The target is the uncharacterized protein MG376 from Mycoplasma genitalium.

Target sequence: MLNCVFLEGEIESTKWSHKKTGFLVTIKQKRLFGERSFTDFFVFYANGQLAFELEAYTQKFKTISIEGILRTYLEKRSGIWKTTIEVVKIMKPNSKVMIDYQES

Starting nanobody, numbered sequentially along the chain: DVQLVESGGGLVQAGGSLRLSCAASGFTFSDYYMYWGRQAPGKGREWVSFINPDGSRTAYASSVKGRFTISRDNAKNTLYLQMNNLKPEDTALYYCAKLDIDDDPNLSYSWGQGTQVTVSS

Here is the predicted structure of the unmutated complex.
């Protein structure tokens, strides 16, 4: 089944998960709407080998592009399903892999 | 030229132990994330363990966690894998690798030739 996310942004912060099994990266994206500016913050993570690759990458560069997949978990305290982004691959910046959704 | 030379493989009975070594040259070893991988016949390459430059952080594949220990000696430019309680499914060519990140940026690995580990029952 289709489940794919492509994101690029400025690295805002990084951390290892509480259990130290996953490495989390928060990126920010600025978007303009007329003269107004909005900032979106996205969190994605990886485990295992890719977690270490993410850590090494984010220590060296200010921006990052990733291919990921959406995952969900149940937040036990609230009973609400939360969505998170699991990294599949670190992409080159300015990759043409993002899909342009345009009128046609 | 980057060189990674693995040693310490061999034939061992199930339940036994081996210690693998990877001698590194041609780069500043202490600057790099290092990793052990393995490949069994007819299977793809499988990561085994990762270690960061100063050795303070390690990770393991679930299949080896609790049995294998990665370490490094930056003074000797050597990466190690202590393998305990070996099982027949651990039979593989074991290789070390250096994680490279260039300015373009690309992630890639420089690999050693590998050392064969064979675990018999």
């Amino acid at each position: 089944m289709l489940n794919c996310v492509f994101l690029e942004g400025e690295i805002e912060s990084t951390k290892w998960s509480h259990k130290k099994t996953g490495f989390l990266v928060t990126i920010k994206q600025k978007r303009l709407f007329g003269e107004r500016s909005f900032t979106d913050f996205f969190v994605f993570y990886a485990n295992g080998q890719l977690a270490f690759e993410l850590e090494a990458y984010t220590q060296k560069f200010k921006t990052i592009s990733i291919e990921g997949i959406l995952r969900t978990y149940l937040e036990k305290r609230s009973g609400i399903w939360k969505t998170t982004i699991e990294v599949v691959k670190i992409m080159k910046p300015n990759s043409k892999v993002m899909i342009d959704y345009q009128e046609s | 030229d980057v060189q990674l030379v693995e040693s310490g493989g061999g034939l061992v009975q199930a339940g036994g132990s081996l210690r693998l070594s990877c001698a590194a040259s041609g780069f500043t070893f202490s600057d790099y994330y290092m990793y052990w991988g393995r490949q069994a016949p007819g299977k793809g390459r499988e990561w085994v363990s990762f270690i960061n430059p100063d050795g303070s952080r390690t990770a393991y594949a679930s299949s080896v966690k609790g049995r294998f220990t990665i370490s490094r000696d930056n003074a000797k430019n050597t990466l190690y894998l202590q393998m305990n309680n070996l099982k027949p499914e651990d039979t593989a060519l074991y290789y070390c690798a250096k994680l490279d990140i260039d300015d373009d940026p690309n992630l890639s690995y420089s690999w050693g030739q590998g050392t064969q580990v064979t675990v018999s029952s």

All structures and outcomes here are computed, and none has been checked by experiment.

## Mutant 1: A59F

The swap A59F, in the binder's CDR2, is predicted to diminish binding. The alanine rests against the target's F52, and with phenylalanine in its place the nanobody can no longer be positioned reliably. The rigid ring may be too bulky for this spot, though there are no trustworthy new contacts to confirm that. Alanine stays.

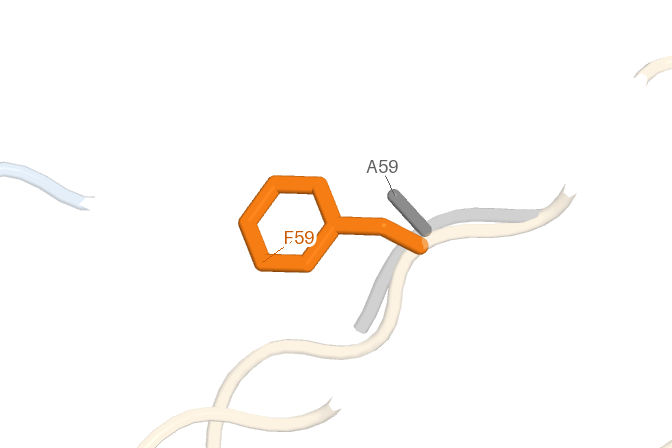
A59F, with the old binder laid onto the new pose, the old side chain gray and the new one orange; target residues, blue in the close-ups, are too distant to appear here. Only one of the repeated predictions is pictured each time, with dashes for its possible hydrogen bonds; the text counts only contacts that most of the models share.

## Mutant 2: R57I

With R57I, also in CDR2, predicted affinity is lower than for the starting design. The arginine lies against the target's W16 and F52 and forms a salt bridge with E55, despite the like charge of K20 nearby. Isoleucine has neither that reach nor that charge, which may account for the loss, but its complex is too uncertain to interpret. The swap is dropped.

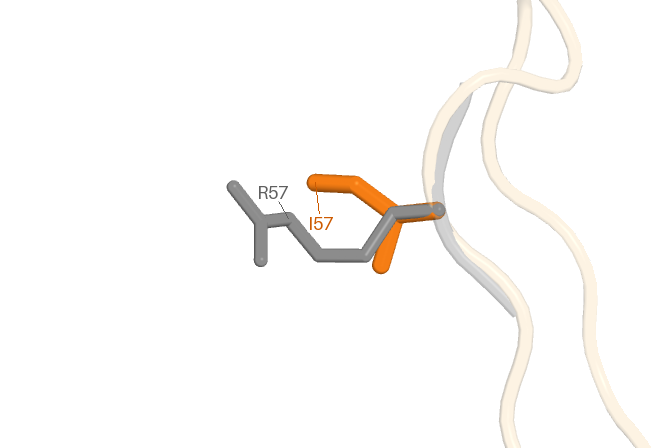
R57I, with the old binder superposed on the new pose and no target residue near enough to draw.

## Mutant 3: I101V

Trimming a CDR3 side chain with I101V leaves predicted affinity about the same. Like isoleucine, valine touches the target's A56, Y57, K60 and F61 and makes a backbone hydrogen bond to K60. A few contacts shift elsewhere, but isoleucine's extra carbon seems to contribute little. The starting sequence remains the best design so far.

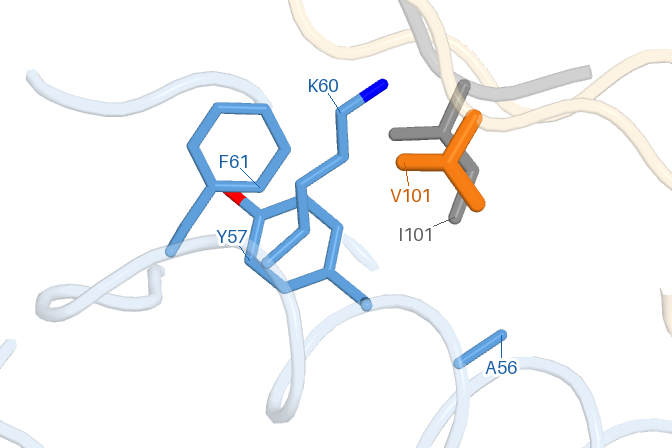
I101V among the target's A56, Y57, K60 and F61.

## Mutant 4: D103E

The CDR3 swap D103E makes no appreciable difference to predicted binding. The aspartate only grazes the target's K60 and F61, and the longer glutamate finds no consistent partner. In this design the position appears peripheral enough to accept either acid, and the aspartate is kept.

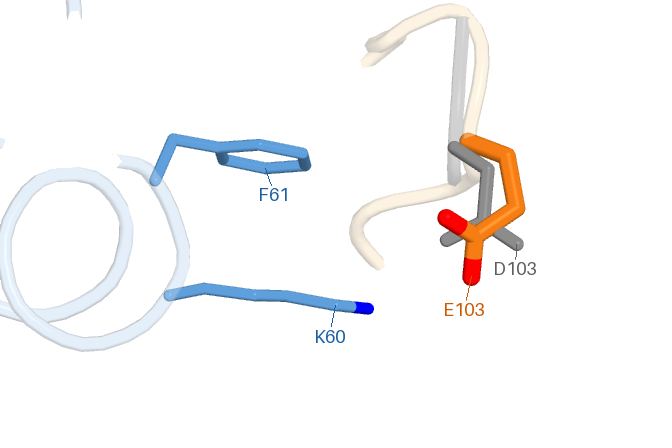
D103E, shown with the target's K60 and F61.

## Mutant 5: I101W

Placing a large aromatic in CDR3 with I101W is predicted to boost binding. Tryptophan keeps the contacts with the target's A56, Y57 and F61 and the backbone hydrogen bond to K60, though it no longer lies against that lysine. It also reaches the target's I90, previously touched by the binder's L107, and donates a hydrogen bond to the backbone of the target's E53.

The indole probably suits this patch because it offers both a broad nonpolar face and an NH for a backbone carbonyl. This becomes the best design so far.

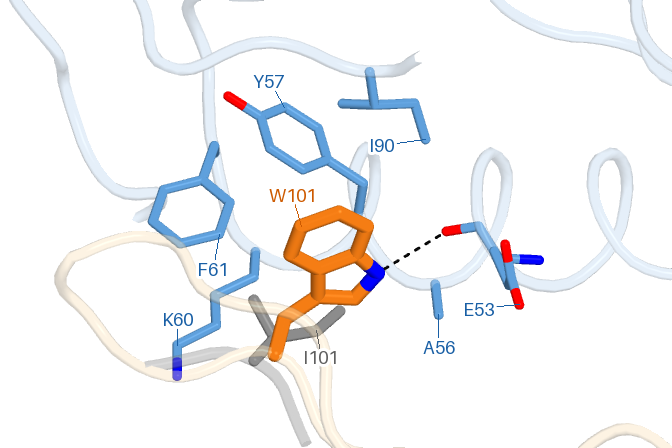
I101W with the target's E53, A56, Y57, K60, F61 and I90.

## Mutant 6: W101R

Changing that same CDR3 residue to arginine, W101R, gives a mutant predicted to bind far worse. The tryptophan covers a largely hydrophobic patch including the target's Y57, F61 and I90, whereas the arginine version has no dependable placement. A positive charge on that surface, next to the target's K60, is a plausible cause. W101 stays.

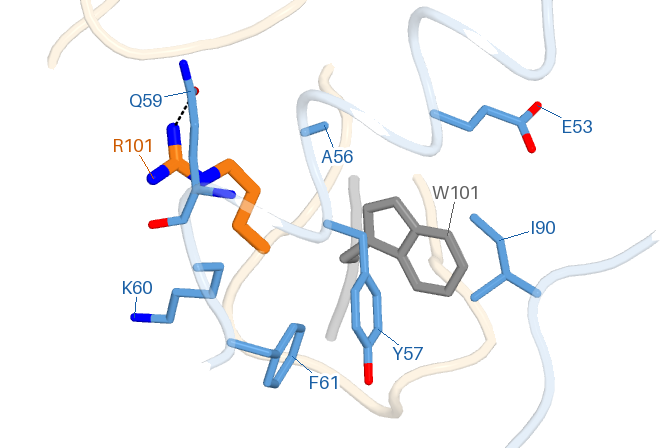
W101R, with target residues including E53, Y57, K60, F61 and I90.

## Mutant 7: D103E

Made in the design carrying W101, D103E is predicted to diminish binding. Here the CDR3 aspartate has real partners on the target: a salt bridge with K60, a backbone hydrogen bond to K96 and a contact with M98. The glutamate complex is too uncertain to read. Presumably the extra methylene, harmless when this residue was hardly engaged, matters once there is a geometry to preserve. The aspartate is retained.

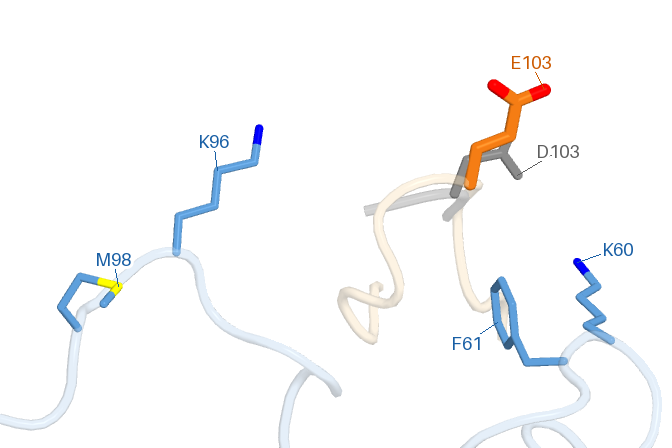
D103E with the target's K60, F61, K96 and M98.

## Mutant 8: D104E

Predicted affinity is much lower with D104E, one step along CDR3. The aspartate forms a salt bridge with the target's K92, and the mutant settles into no convincing arrangement. Since the charge is conserved, side-chain length or loop shape may be responsible, but the lone salt bridge does not explain so large a drop. The swap is discarded.

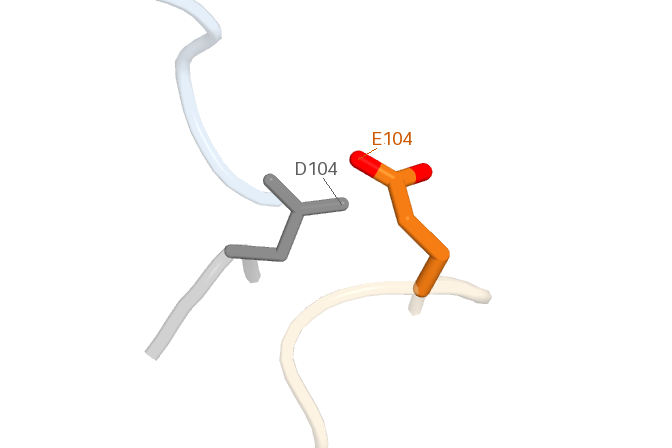
D104E, with the old binder overlaid on the new pose and no target residue within drawing range.

## Mutant 9: P105Y

The CDR3 mutant P105Y is predicted to bind far better. Proline sits against the target's Y57, F61 and P93; tyrosine keeps these neighbours and also lies along K92. Elsewhere, the binder's Y109 regains its packing against the target's E53.

A larger ring probably covers this aromatic patch and the lysine's aliphatic stem more fully, and removing proline may also let the loop relax. The best design so far now carries W101 and Y105.

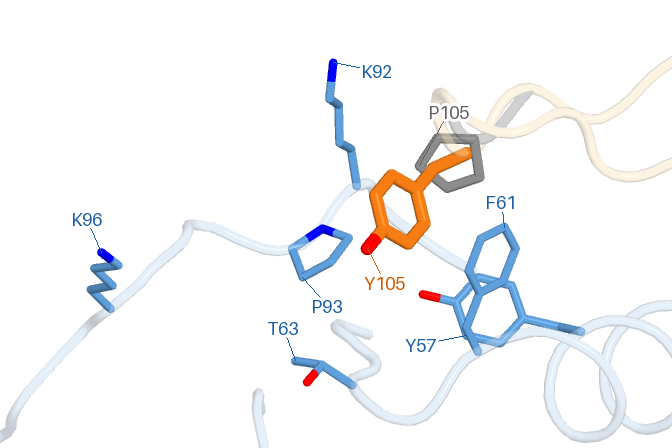
P105Y beside the target's Y57, F61, T63, K92, P93 and K96.

## Mutant 10: Y33T

In CDR1, Y33T leaves predicted binding essentially unchanged. The tyrosine spans the target's F52, E55 and A56 and hydrogen bonds to E55, while threonine reaches only F52. However, the binder's N52 now touches F52 and E55 and supplies a hydrogen bond to the latter, which may make up for the missing ring. With nothing gained, Y33 stays.

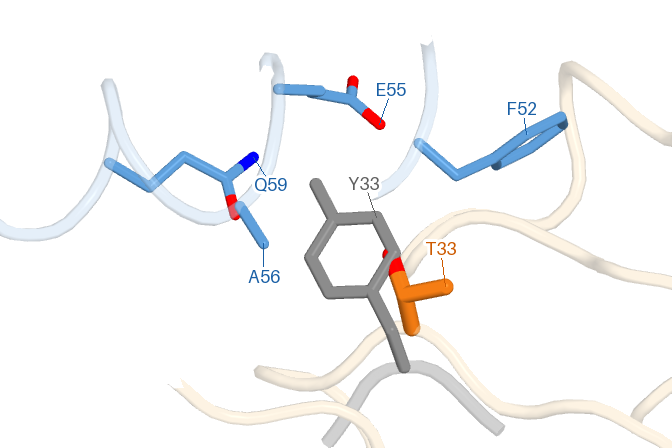
Y33T facing the target's F52, E55, A56 and Q59.

## Mutant 11: W101V

Shrinking the CDR3 tryptophan with W101V lowers predicted affinity. Valine touches the target's A56, Y57, K60 and F61, but it loses I90 and E53, including the hydrogen bond to the E53 backbone. New contacts elsewhere, such as a salt bridge from the binder's D104 to the target's K96, apparently fail to compensate. The tryptophan is kept.

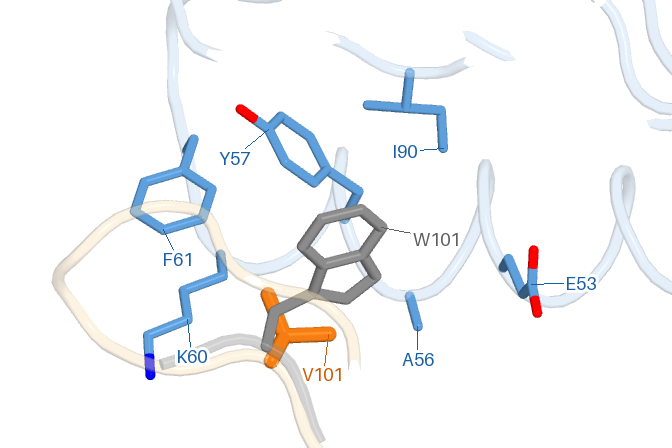
W101V with the target's E53, A56, Y57, K60, F61 and I90.

## Mutant 12: W101Y

With a different aromatic at that position, W101Y, the nanobody is predicted to bind about as well as the best design so far. Tyrosine preserves the packing against the target's A56, Y57 and F61 and the hydrogen bonds to E53 and K60, while giving up the packing against E53 and I90.

This suggests that the useful feature is a ring bearing a donor for the E53 backbone, which isoleucine, valine and arginine all lack, and that I90 is dispensable. The design continues with W101.

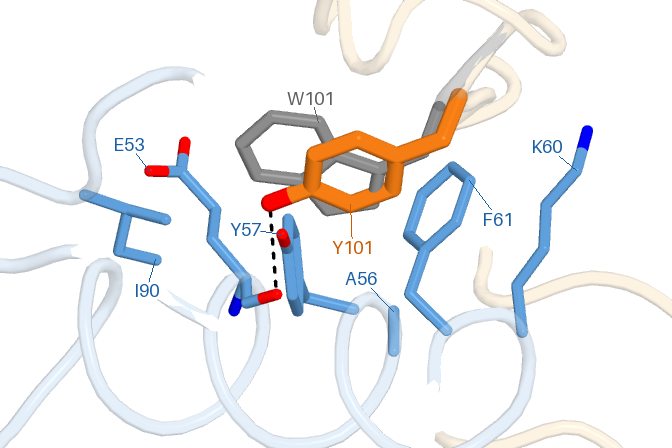
W101Y amid the target's E53, A56, Y57, K60, F61 and I90.

## Mutant 13: R57I

The CDR2 swap R57I, now made alongside W101 and Y105, probably diminishes predicted binding, though the result is not clear-cut. Both side chains touch the target's W16 and F52, and isoleucine adds K20. The arginine has no salt bridge to the target's E55 in this design, so the contacts offer no obvious explanation. R57 remains.

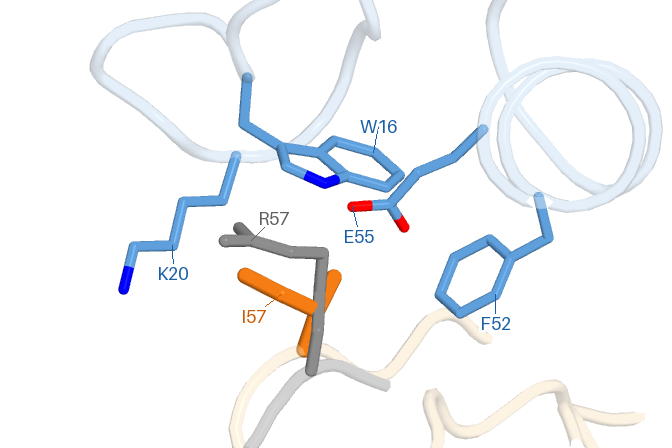
R57I near the target's W16, K20, F52 and E55.

## Mutant 14: A59L

Predicted affinity is slightly higher with A59L in CDR2. Leucine keeps alanine's contact with the target's F52 and extends to G48. It may fill a little space beside the glycine that the larger, stiffer phenylalanine could not, although that swap was made in the starting design and the comparison is imperfect. L59 joins W101 and Y105 in the best design so far.

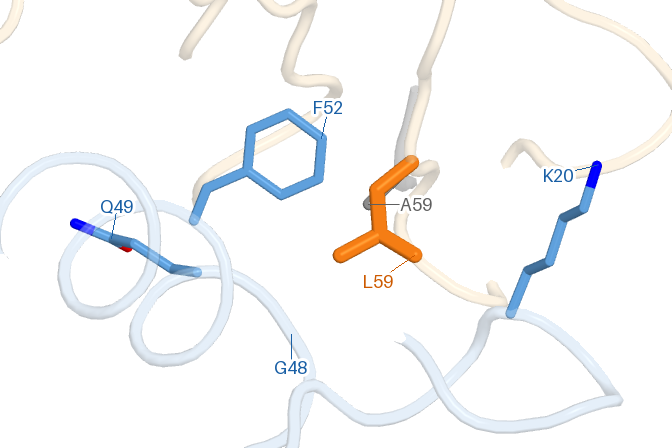
A59L with the target's K20, G48, Q49 and F52.

## Mutant 15: W101V

In the design carrying L59, the CDR3 swap W101V is predicted to diminish binding sharply. Valine again holds the patch from the target's A56 to F61 while losing I90 and both the packing and the hydrogen bond at E53. That supports the case for a ring with a donor, though the contacts do not show why the penalty is larger this time. W101 stays.

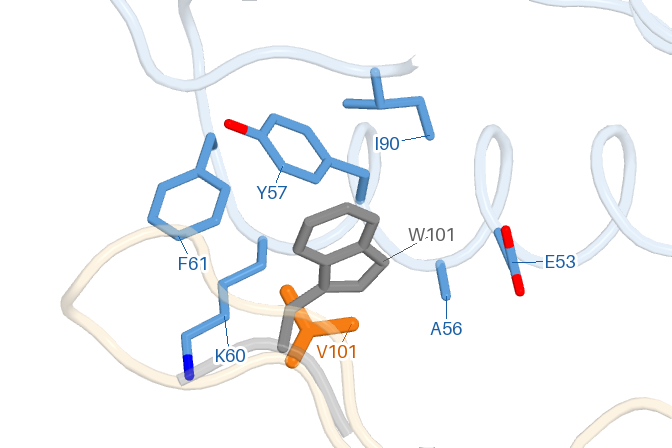
W101V shown against the target's E53, A56, Y57, K60, F61 and I90.

## Mutant 16: L107Y

Further along CDR3, L107Y yields a mutant predicted to bind much worse. Leucine rests on the target's E53, and tyrosine keeps that contact and even adds a hydrogen bond to it. Among other shifts, however, the binder's L99 and W101 both lose their packing against E53. The bigger ring may crowd the residues around this glutamate, at a cost that the new bond cannot repay. Leucine is retained.

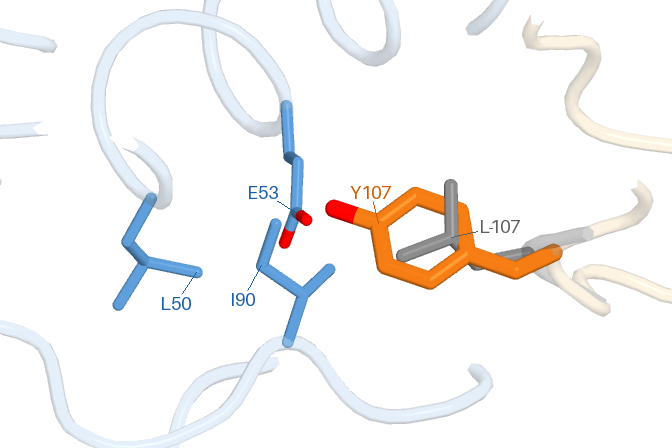
L107Y beside the target's L50, E53 and I90.

## Mutant 17: Y105F

Removing a hydroxyl from CDR3 with Y105F results in lower predicted affinity. Phenylalanine touches the same target residues as tyrosine: Y57, F61, K92 and P93. Elsewhere, the binder's W101 loses its packing against the target's E53, and the binder's D104 gains a backbone hydrogen bond to K92. The hydroxyl seems to matter, but the contacts do not reveal how. Y105 is kept.

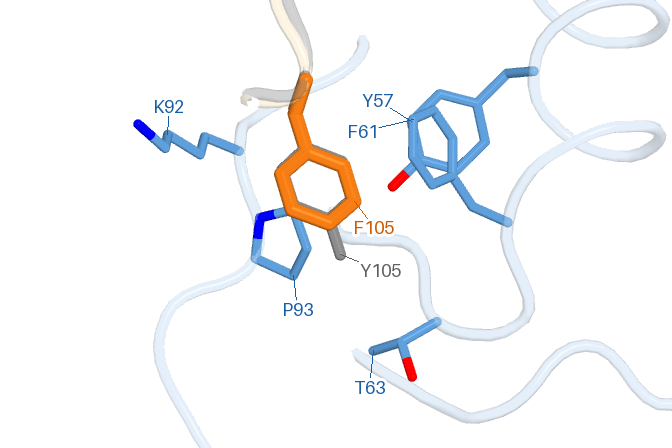
Y105F with the target's Y57, F61, T63, K92 and P93.

## The resulting design

The best design overall combines A59L, I101W and P105Y. It is predicted to bind far better than the starting nanobody, with moderate confidence in the modelled interface.

Final sequence: DVQLVESGGGLVQAGGSLRLSCAASGFTFSDYYMYWGRQAPGKGREWVSFINPDGSRTLYASSVKGRFTISRDNAKNTLYLQMNNLKPEDTALYYCAKLDWDDDYNLSYSWGQGTQVTVSS

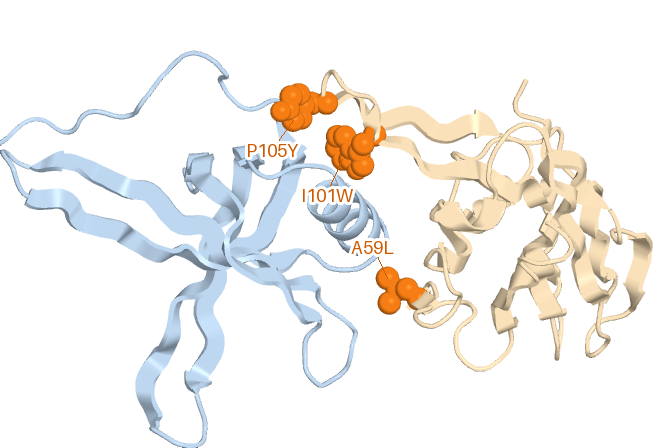
The whole final complex, with the target pale blue, the binder pale orange and the side chains changed by A59L, I101W and P105Y as orange spheres.

## What this target wants

The predictions favor a binder whose CDR3 covers the target's Y57 and F61 with aromatic side chains. At binder position 101 that means tryptophan or tyrosine, each able to hydrogen bond to the backbone of the target's E53. At 105 it means tyrosine, which also lies against the target's K92 and P93 and outperforms both proline and phenylalanine. The binder's L99, L107 and Y109 complete the setting around E53.

A second patch, around the target's G48, Q49 and F52, is covered by the binder's Y33, W47, F50, R57 and L59. Here the predictions modestly favor leucine at 59, lean toward arginine over isoleucine at 57, and tolerate threonine at 33.

They disfavor valine or arginine in place of W101, tyrosine at 107 and, at least in the starting design, phenylalanine at 59. With W101 present, they also favor aspartate over glutamate at 103 and 104, so even a conservative swap is best judged in the design that will carry it.